# Side-chain swaps in a minibinder for the thioesterase THEM4

The target is acyl-coenzyme A thioesterase THEM4 from a Thermoleophilaceae bacterium, possibly just one domain of it: MTLTHHELCFGCGIANLFGLQMEVEPAEGGEGVSGRFFVKQDHQGPPGLAHSGVLACALDEAMALCVLAEGEGEGVRTGRLEVDYVAPAPVGTFVRVDARVERREERRLEVGAEARGVGGERMLIAKASARFDRIDGNPGEAR

The starting design is an 80-residue minibinder: SPKRYDEMSPEDQEIYDRLVALKNDLLAELQEVQRELYRLVAAGDDSPNVARIKEILTDIFWALDAIIKLTQRMIDILQA

Predicted structure:
């Protein structure tokens, strides 16, 4: 079952014609999520290669959907995103993104993700980590 | 500012509805082409026949992507 925010989301929205149109699903084996996107010409940074911000968006999207799949999407917000870039992602190729919750704490979730090529050796393209901070209950509804 | 649907003439609404339906059908086809291409790439089969099929599916993807964007342009004209 595909995980989504909404149809115009830059990451996962099928109706966003310039977005990633990324399909994200719960990972096989039951931990985390897996998705992929096709690098379009619209996604270029350096000529013929995905913009580093596009790769960051794909990683962030997978991690956010991972948190949503845990039932906590409305109860957290992103506090920090870190990305290490390792190899380029050419236009006309797929990028696979895998994300999982690495640590659950009382006030935060730590989530990790990797972007890799598809087929062959599945070269690491980029690696990310994010901290999601838990939001206290709605204002005015606290006991 | 773009017209809302209820600000368009009945004739333009009818064309708009057909173009939106076309766009949605093309988006579904784009997803299916992407899924099949991904399956072939992920399987890692580099045989000459499969390599040629991957090339053709990639060409189809580019064509669908371009057609969908042109369809959206026609929709935008009706809302201008």
């Amino acid at each position: 079952m595909t995980l989504t925010h909404h149809e115009l989301c830059f990451g996962c929205g099928i109706a966003n014609l310039f977005g990633l149109q990324m399909e994200v699903e719960p990972a096989e084996g039951g931990e985390g999520v897996s998705g992929r996107f096709f690098v379009k010409q619209d996604h270029q940074g350096p000529p013929g290669l995905a913009h580093s911000g596009v790769l960051a968006c794909a990683l962030d999207e997978a991690m956010a959907l991972c948190v949503l799949a845990e039932g906590e999407g409305e109860g957290v917000r992103t506090g920090r995103l870190e990305v290490d870039y390792v190899a380029p992602a050419p236009v006309g190729t797929f990028v696979r993104v895998d994300a999982r919750v690495e640590r659950r704490e009382e006030r935060r979730l730590e989530v990790g993700a990797e972007a890799r090529g598809v087929g062959g050796e599945r070269m690491l393209i980029a690696k990310a980590s994010a901290r999601f901070d838990r939001i206290d209950g709605n204002p005015g509804e606290a006991r | 500012s773009p017209k809302r649907y209820d600000e368009m003439s009945p004739e333009d609404q009818e064309i708009y509805d057909r173009l939106v339906a076309l766009k949605n059908d093309l988006l579904a086809e784009l997803q299916e082409v992407q899924r099949e291409l991904y399956r072939l790439v992920a399987a890692g089969d580099d045989s000459p026949n499969v390599a040629r099929i991957k090339e053709i599916l990639t060409d189809i993807f580019w064509a669908l992507d371009a057609i969908i964007k042109l369809t959206q342009r026609m929709i935008d004209i009706l809302q201008a």

The site spans strands and loops. Binder helix 1 runs past target I14, E23, R36, F94 and V118, while helix 2 faces target L17, F18, F38, K40 and D42.

Every structure and binding outcome here is computed, not measured. Each step makes one or more swaps in the parent, the best design so far, and is compared with it.

## Step 1: R35Q

Provided R35Q is present, the binder's predicted hold on the target loosens sharply. In the parent, R35 on helix 1 forms a salt bridge with target E23, despite lying near the positive target R36. With neutral glutamine, no reliable binding pose emerges. The attraction to E23 seems worth more than any repulsion from R36.

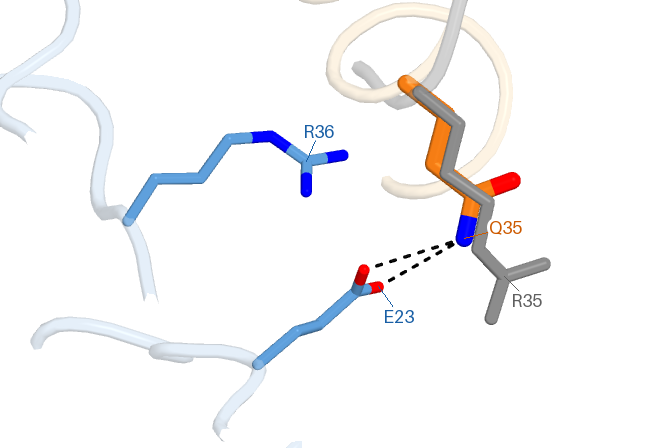
R35Q near target E23 and R36, with the old side chain gray, the new one orange and target residues blue. Each close-up shows one of several predicted models, with close polar atoms joined by dashes; the discussion ignores those that don't recur across predictions.

## Step 2: Y38E + F61E + W62S + I68M

Once Y38E + F61E + W62S + I68M is adopted, the binder is predicted to bind far more loosely. The parent's Y38 lies against target R36, F94 and V118, its F61 and W62 cover target F38 and K40, and its I68 meets target L17. The variant has no dependable pose. Trading aromatic rings for acids and a serine plausibly removes much of the packing, though no one swap can be blamed.

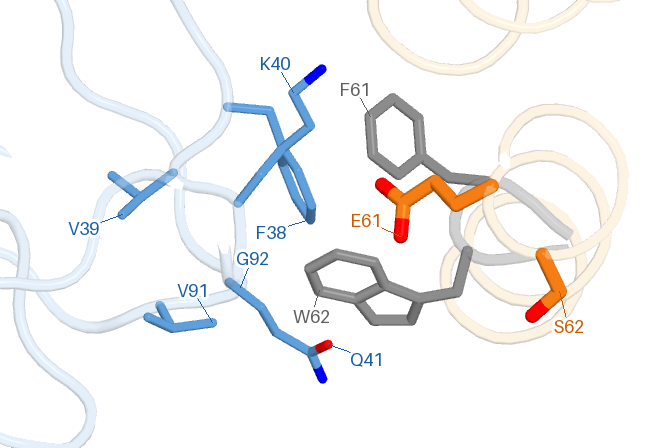
W62S and F61E, laid onto the parent's pose, near target F38, K40 and V91.

## Step 3: L27Y + Q31L + Q34I + Y38D

If L27Y + Q31L + Q34I + Y38D goes ahead, the parent is expected to be much the better binder. These swaps run along helix 1, where L27 and Q31 touch target I14, and Q34 and Y38 touch target F94. Size, polarity and charge all change together, and the model can no longer place the binder with confidence.

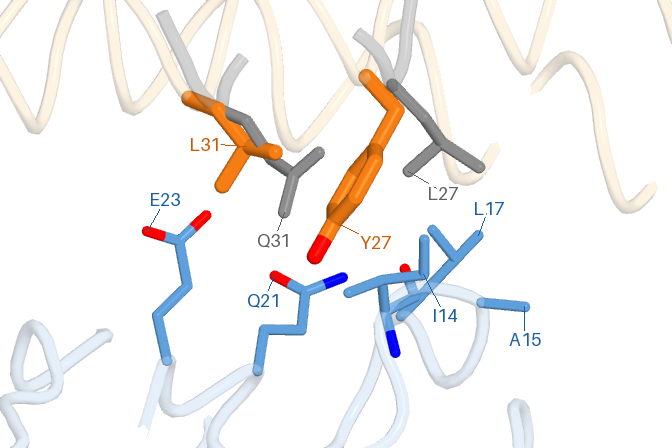
L27Y and Q31L near target I14, Q21 and E23.

## Step 4: R35K + L37M + Y38F + F61L

Through R35K + L37M + Y38F + F61L, predicted affinity falls steeply. Each swap looks mild: lysine keeps the charge facing target E23, methionine stays hydrophobic beside target F94, position 38 loses only a hydroxyl, and leucine offers target F38 a smaller nonpolar group. Yet no convincing pose remains. Similar chemistry may not be enough where reach and shape matter.

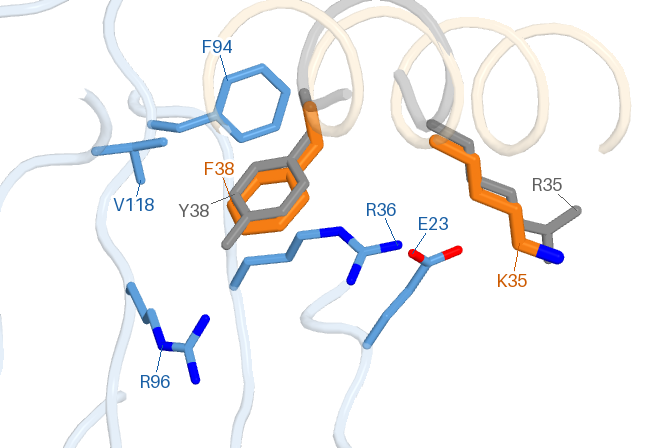
Y38F and R35K near target E23, R36, F94 and V118.

## Step 5: R35G + T58I + W62M + I68V

The R35G + T58I + W62M + I68V variant is predicted to bind worse. On helix 2, I58 packs against target F38, which threonine only grazed, and V68 still reaches target L17. But M62 keeps just target F38, giving up K40, Q41 and V91, and glycine at 35 forfeits the salt bridge to target E23. The losses seem to outweigh the gain, although a pose evidently can survive without that bridge.

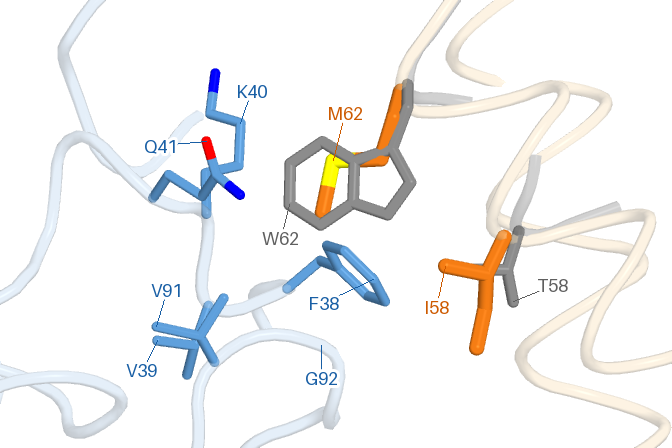
W62M and T58I near target F38, K40, Q41 and V91.

## Step 6: L27Y + R35K + L37A + A42I

With L27Y + R35K + L37A + A42I present, the modelled grip weakens greatly. Helix 1 gains bulk at 27, by target I14, and at 42, where alanine just brushed target V118 and G119. It also loses the leucine against target F94 and the arginine paired with target E23. The resulting pose is too uncertain to show which change matters.

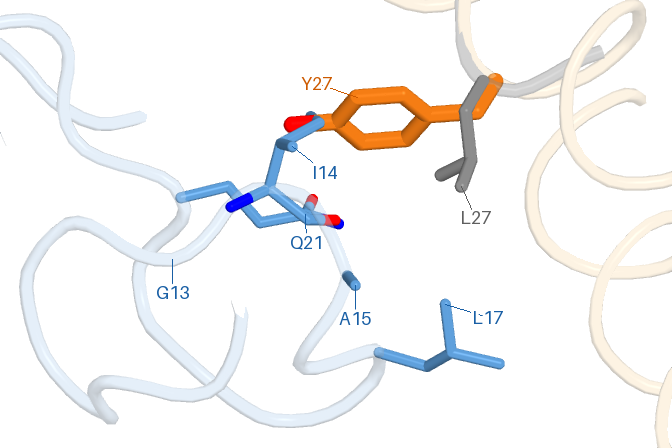
L27Y, laid onto the parent's pose, near target I14, A15 and L17.

## Step 7: L27F

Once L27F is adopted, the binder is expected to bind much more loosely. Leucine rests against I14 in a target loop, whereas the phenylalanine variant finds no trustworthy pose. Both residues are hydrophobic, so shape is the likely problem: a broad, rigid ring may not fit. The poor showing of both L27Y combinations is consistent with that.

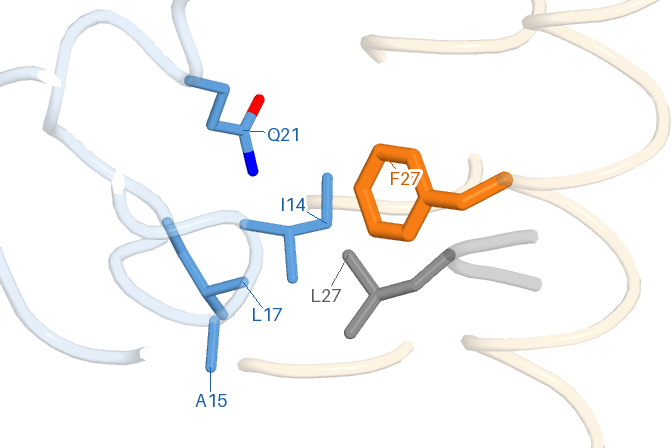
L27F, laid onto the parent's pose, near target I14, L17 and Q21.

## Step 8: L27A

If L27A goes ahead, the parent is predicted to remain the better binder. Alanine loses the contact with target I14 and makes no other lasting one. The penalty is clear, though smaller than with phenylalanine. Position 27 appears to need enough side chain to reach the loop without crowding it.

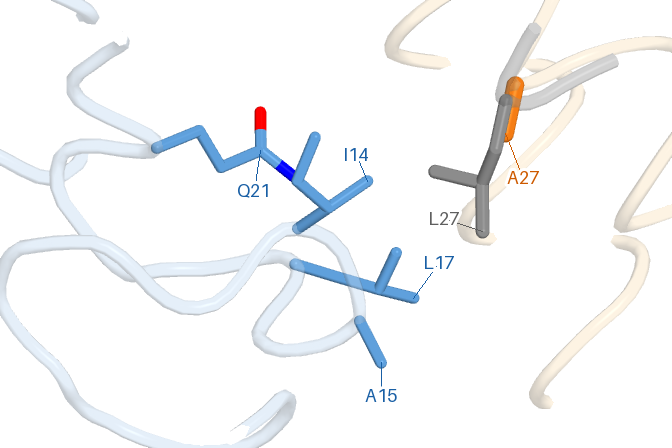
L27A near target I14, A15 and L17.

## Step 9: W62F

With W62F as the modification, computed affinity holds about steady. The smaller ring on helix 2 keeps target F38 and K40, and exchanges target Q41 and V91 for G92. Elsewhere, binder Q31 picks up a hydrogen bond to target E23. Tryptophan's full bulk seems dispensable when another aromatic takes its place, but the parent stays.

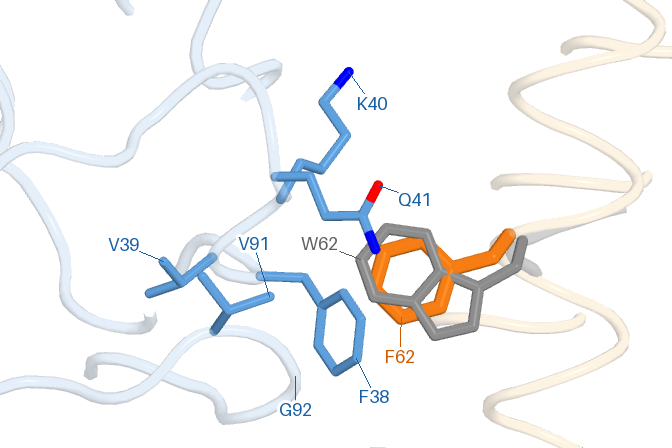
W62F near target F38, K40, V91 and G92.

## Step 10: K69Q

The K69Q variant is predicted to bind far worse. Lysine on helix 2 lays its long chain against target L17 and F18 and forms a salt bridge with target D42. The shorter, neutral glutamine only skims these residues. Binder Q34 also loses its packing with target F94, while binder Q31 gains a hydrogen bond and packing with target E23. Lysine's reach and charge apparently more than repay sitting near the positive target K40.

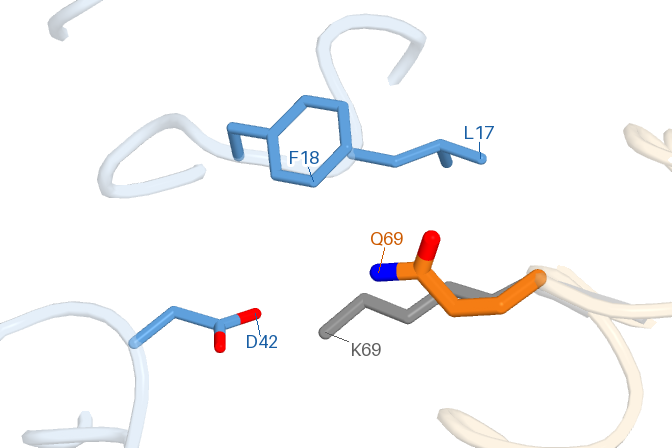
K69Q near target L17, F18 and D42.

## Step 11: I68E

Provided I68E is present, the expected hold on the target slackens dramatically. Isoleucine on helix 2 makes a hydrophobic contact with target L17, and with glutamate the binder has no credible pose. Pressing a carboxylate against leucine probably costs it water without supplying a partner. Valine, in step 5, kept this contact.

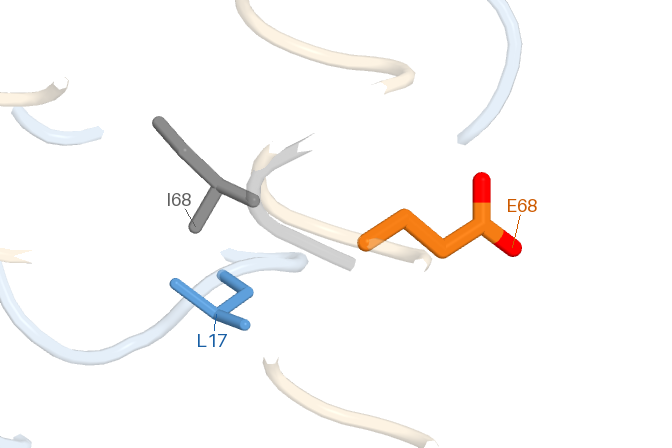
I68E, laid onto the parent's pose, near target L17.

## Step 12: L27V + Q34W + A42V + D65E

Once L27V + Q34W + A42V + D65E is adopted, predicted binding is far looser. Binder V27 still meets target I14, V42 now packs against target V118, and E65 preserves the salt bridge to target K40. Where glutamine touched target F94, W34 also spreads over target E23, R36, F37 and F38. These contacts do not explain the drop, a reminder that more touching need not mean a better fit.

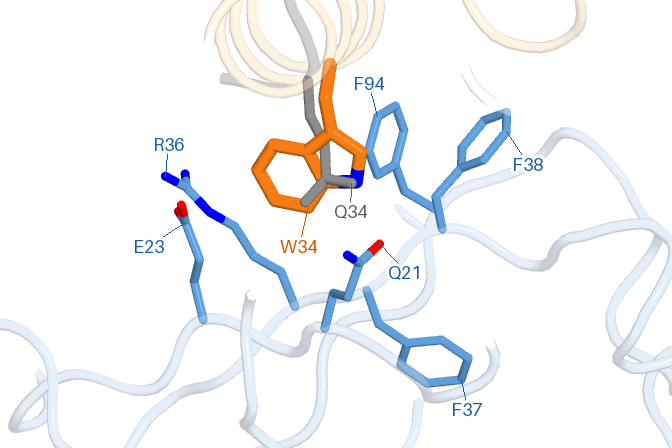
Q34W near target E23, R36, F37, F38 and F94.

## Step 13: Q31R

If Q31R goes ahead, the parent is predicted to be outperformed. Glutamine on helix 1 rested against target I14. Arginine instead hydrogen-bonds to the backbone of target Q21 and packs against target E23. Its length and hydrogen-bond donors plausibly suit this spot, where a backbone acceptor lies near an acidic side chain. This variant becomes the parent.

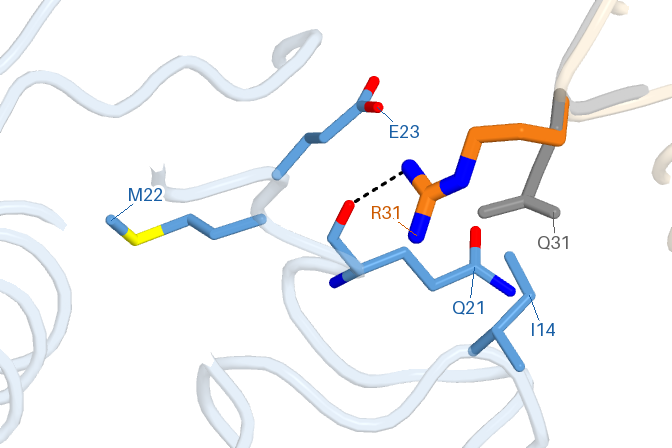
Q31R near target I14, Q21 and E23.

## Step 14: Q34R + R35H + V41T + F61I

Through Q34R + R35H + V41T + F61I, modelled affinity falls. Binder R34 hydrogen-bonds to target Q21 and packs against target F94, both of which the parent's glutamine only grazes. But binder R31 loses its bond to the Q21 backbone, perhaps through competition. H35 trades the salt bridge to target E23 for a hydrogen bond to target R36. T41 keeps target V118, and I61 keeps target F38 but not K40. The new bonds, and added contact between binder W62 and target G92, seem not to cover the losses.

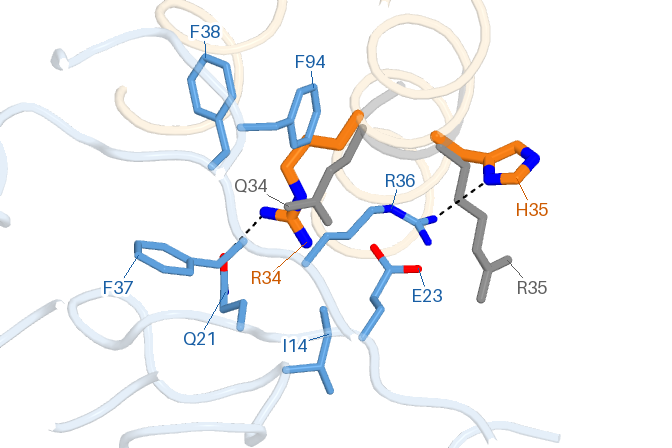
Q34R and R35H near target Q21, E23, R36 and F94.

## Step 15: I15E + L30Q + W62Y + R73A

The I15E + L30Q + W62Y + R73A variant is predicted to bind better. Positions 15 and 73 have no stable target contact before or after, and position 30 still just brushes target Q21. Y62 keeps target F38 while giving up K40 and V91. The visible gain is at binder R31, which adds packing with target I14 and a salt bridge to target E23. That may explain the improvement, but no individual swap can take credit. All four carry forward into the new parent.

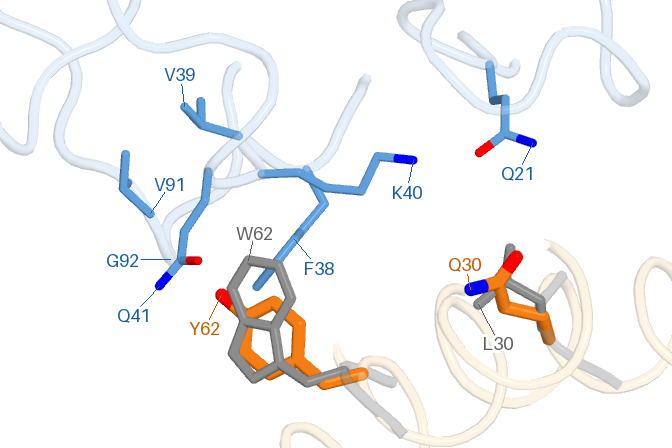
W62Y and L30Q near target Q21, F38, K40 and V91.

## Step 16: E32R

Provided E32R is present, the predicted hold stays about the same. Although position 32 is next to R31 on helix 1, neither glutamate nor arginine there makes a persistent target contact. Reversing the charge seems to matter little without a partner, and the parent is kept.

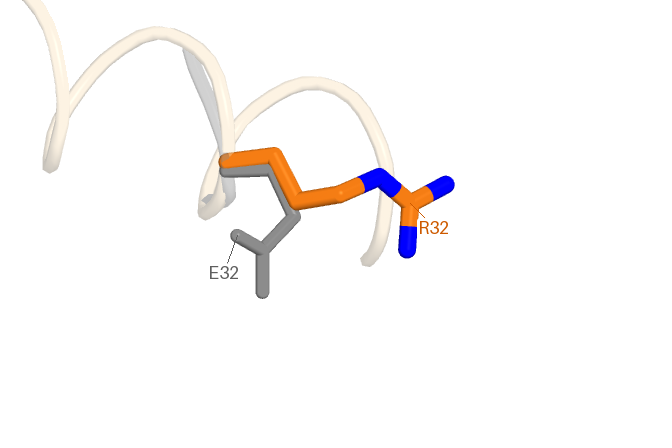
E32R, with no target residue close enough to be drawn.

## Step 17: Y38D

Once Y38D is adopted, the binder is expected to bind far more loosely. Tyrosine on helix 1 spans target R36, F94 and V118, and the aspartate variant has no reliable pose. An acid might look attractive beside an arginine, but this one is short and cannot replace a ring against hydrophobic neighbours. That lost packing is the probable cause, and may also have contributed in steps 2 and 3.

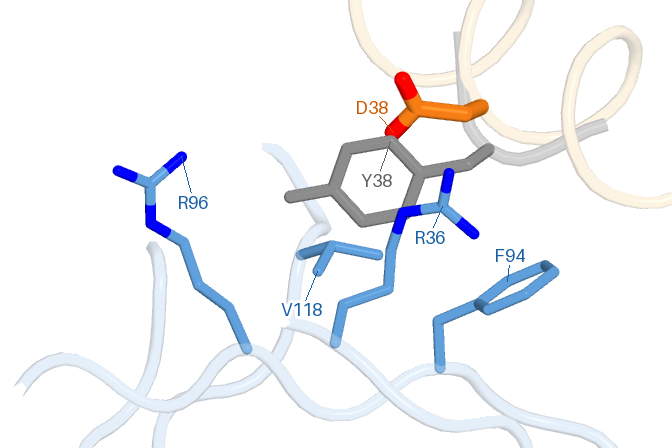
Y38D near target R36, F94, R96 and V118.

## The resulting design

The best design comes from step 15 and carries I15E + L30Q + Q31R + W62Y + R73A. It is predicted to bind better than the start, with a confidently modelled interface.

Its sequence is: SPKRYDEMSPEDQEEYDRLVALKNDLLAEQREVQRELYRLVAAGDDSPNVARIKEILTDIFYALDAIIKLTQAMIDILQA

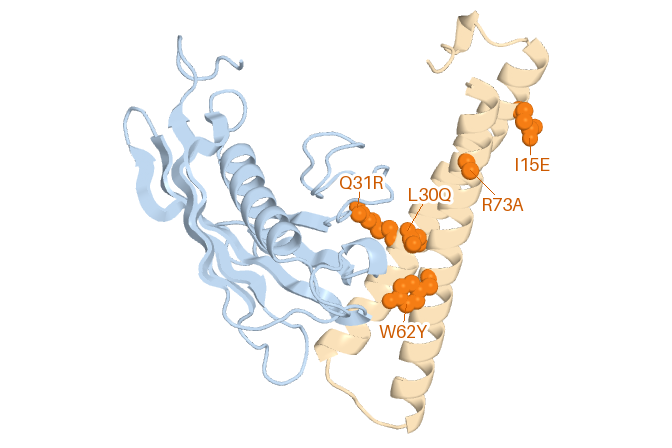
The final complex, with the target pale blue, the binder pale orange and side chains that differ from the start as orange spheres.

## What this target wants

On helix 1, the predictions favor arginines at 31 and 35, both pairing with target E23, with R31 also bonding to the backbone of target Q21. They favor leucine at 27 against target I14, and tyrosine at 38 across target R36, F94 and V118. Binder Q34, L37 and V41 complete that patch, though none was tested alone.

On helix 2, they favor lysine at 69, reaching over target L17 and F18 to D42, and a hydrophobic residue such as isoleucine at 68. An aromatic suits position 62 against target F38, and it need not be tryptophan. Binder F61, also against target F38, and D65, paired with target K40, stay in place but were changed only in combinations.

The predictions argue against a ring or an alanine at 27, glutamine at 35 or 69, and acids at 38 or 68. Extra bulk or charge alone promises little: the modelled interface seems to reward side chains whose length and chemistry match a particular partner.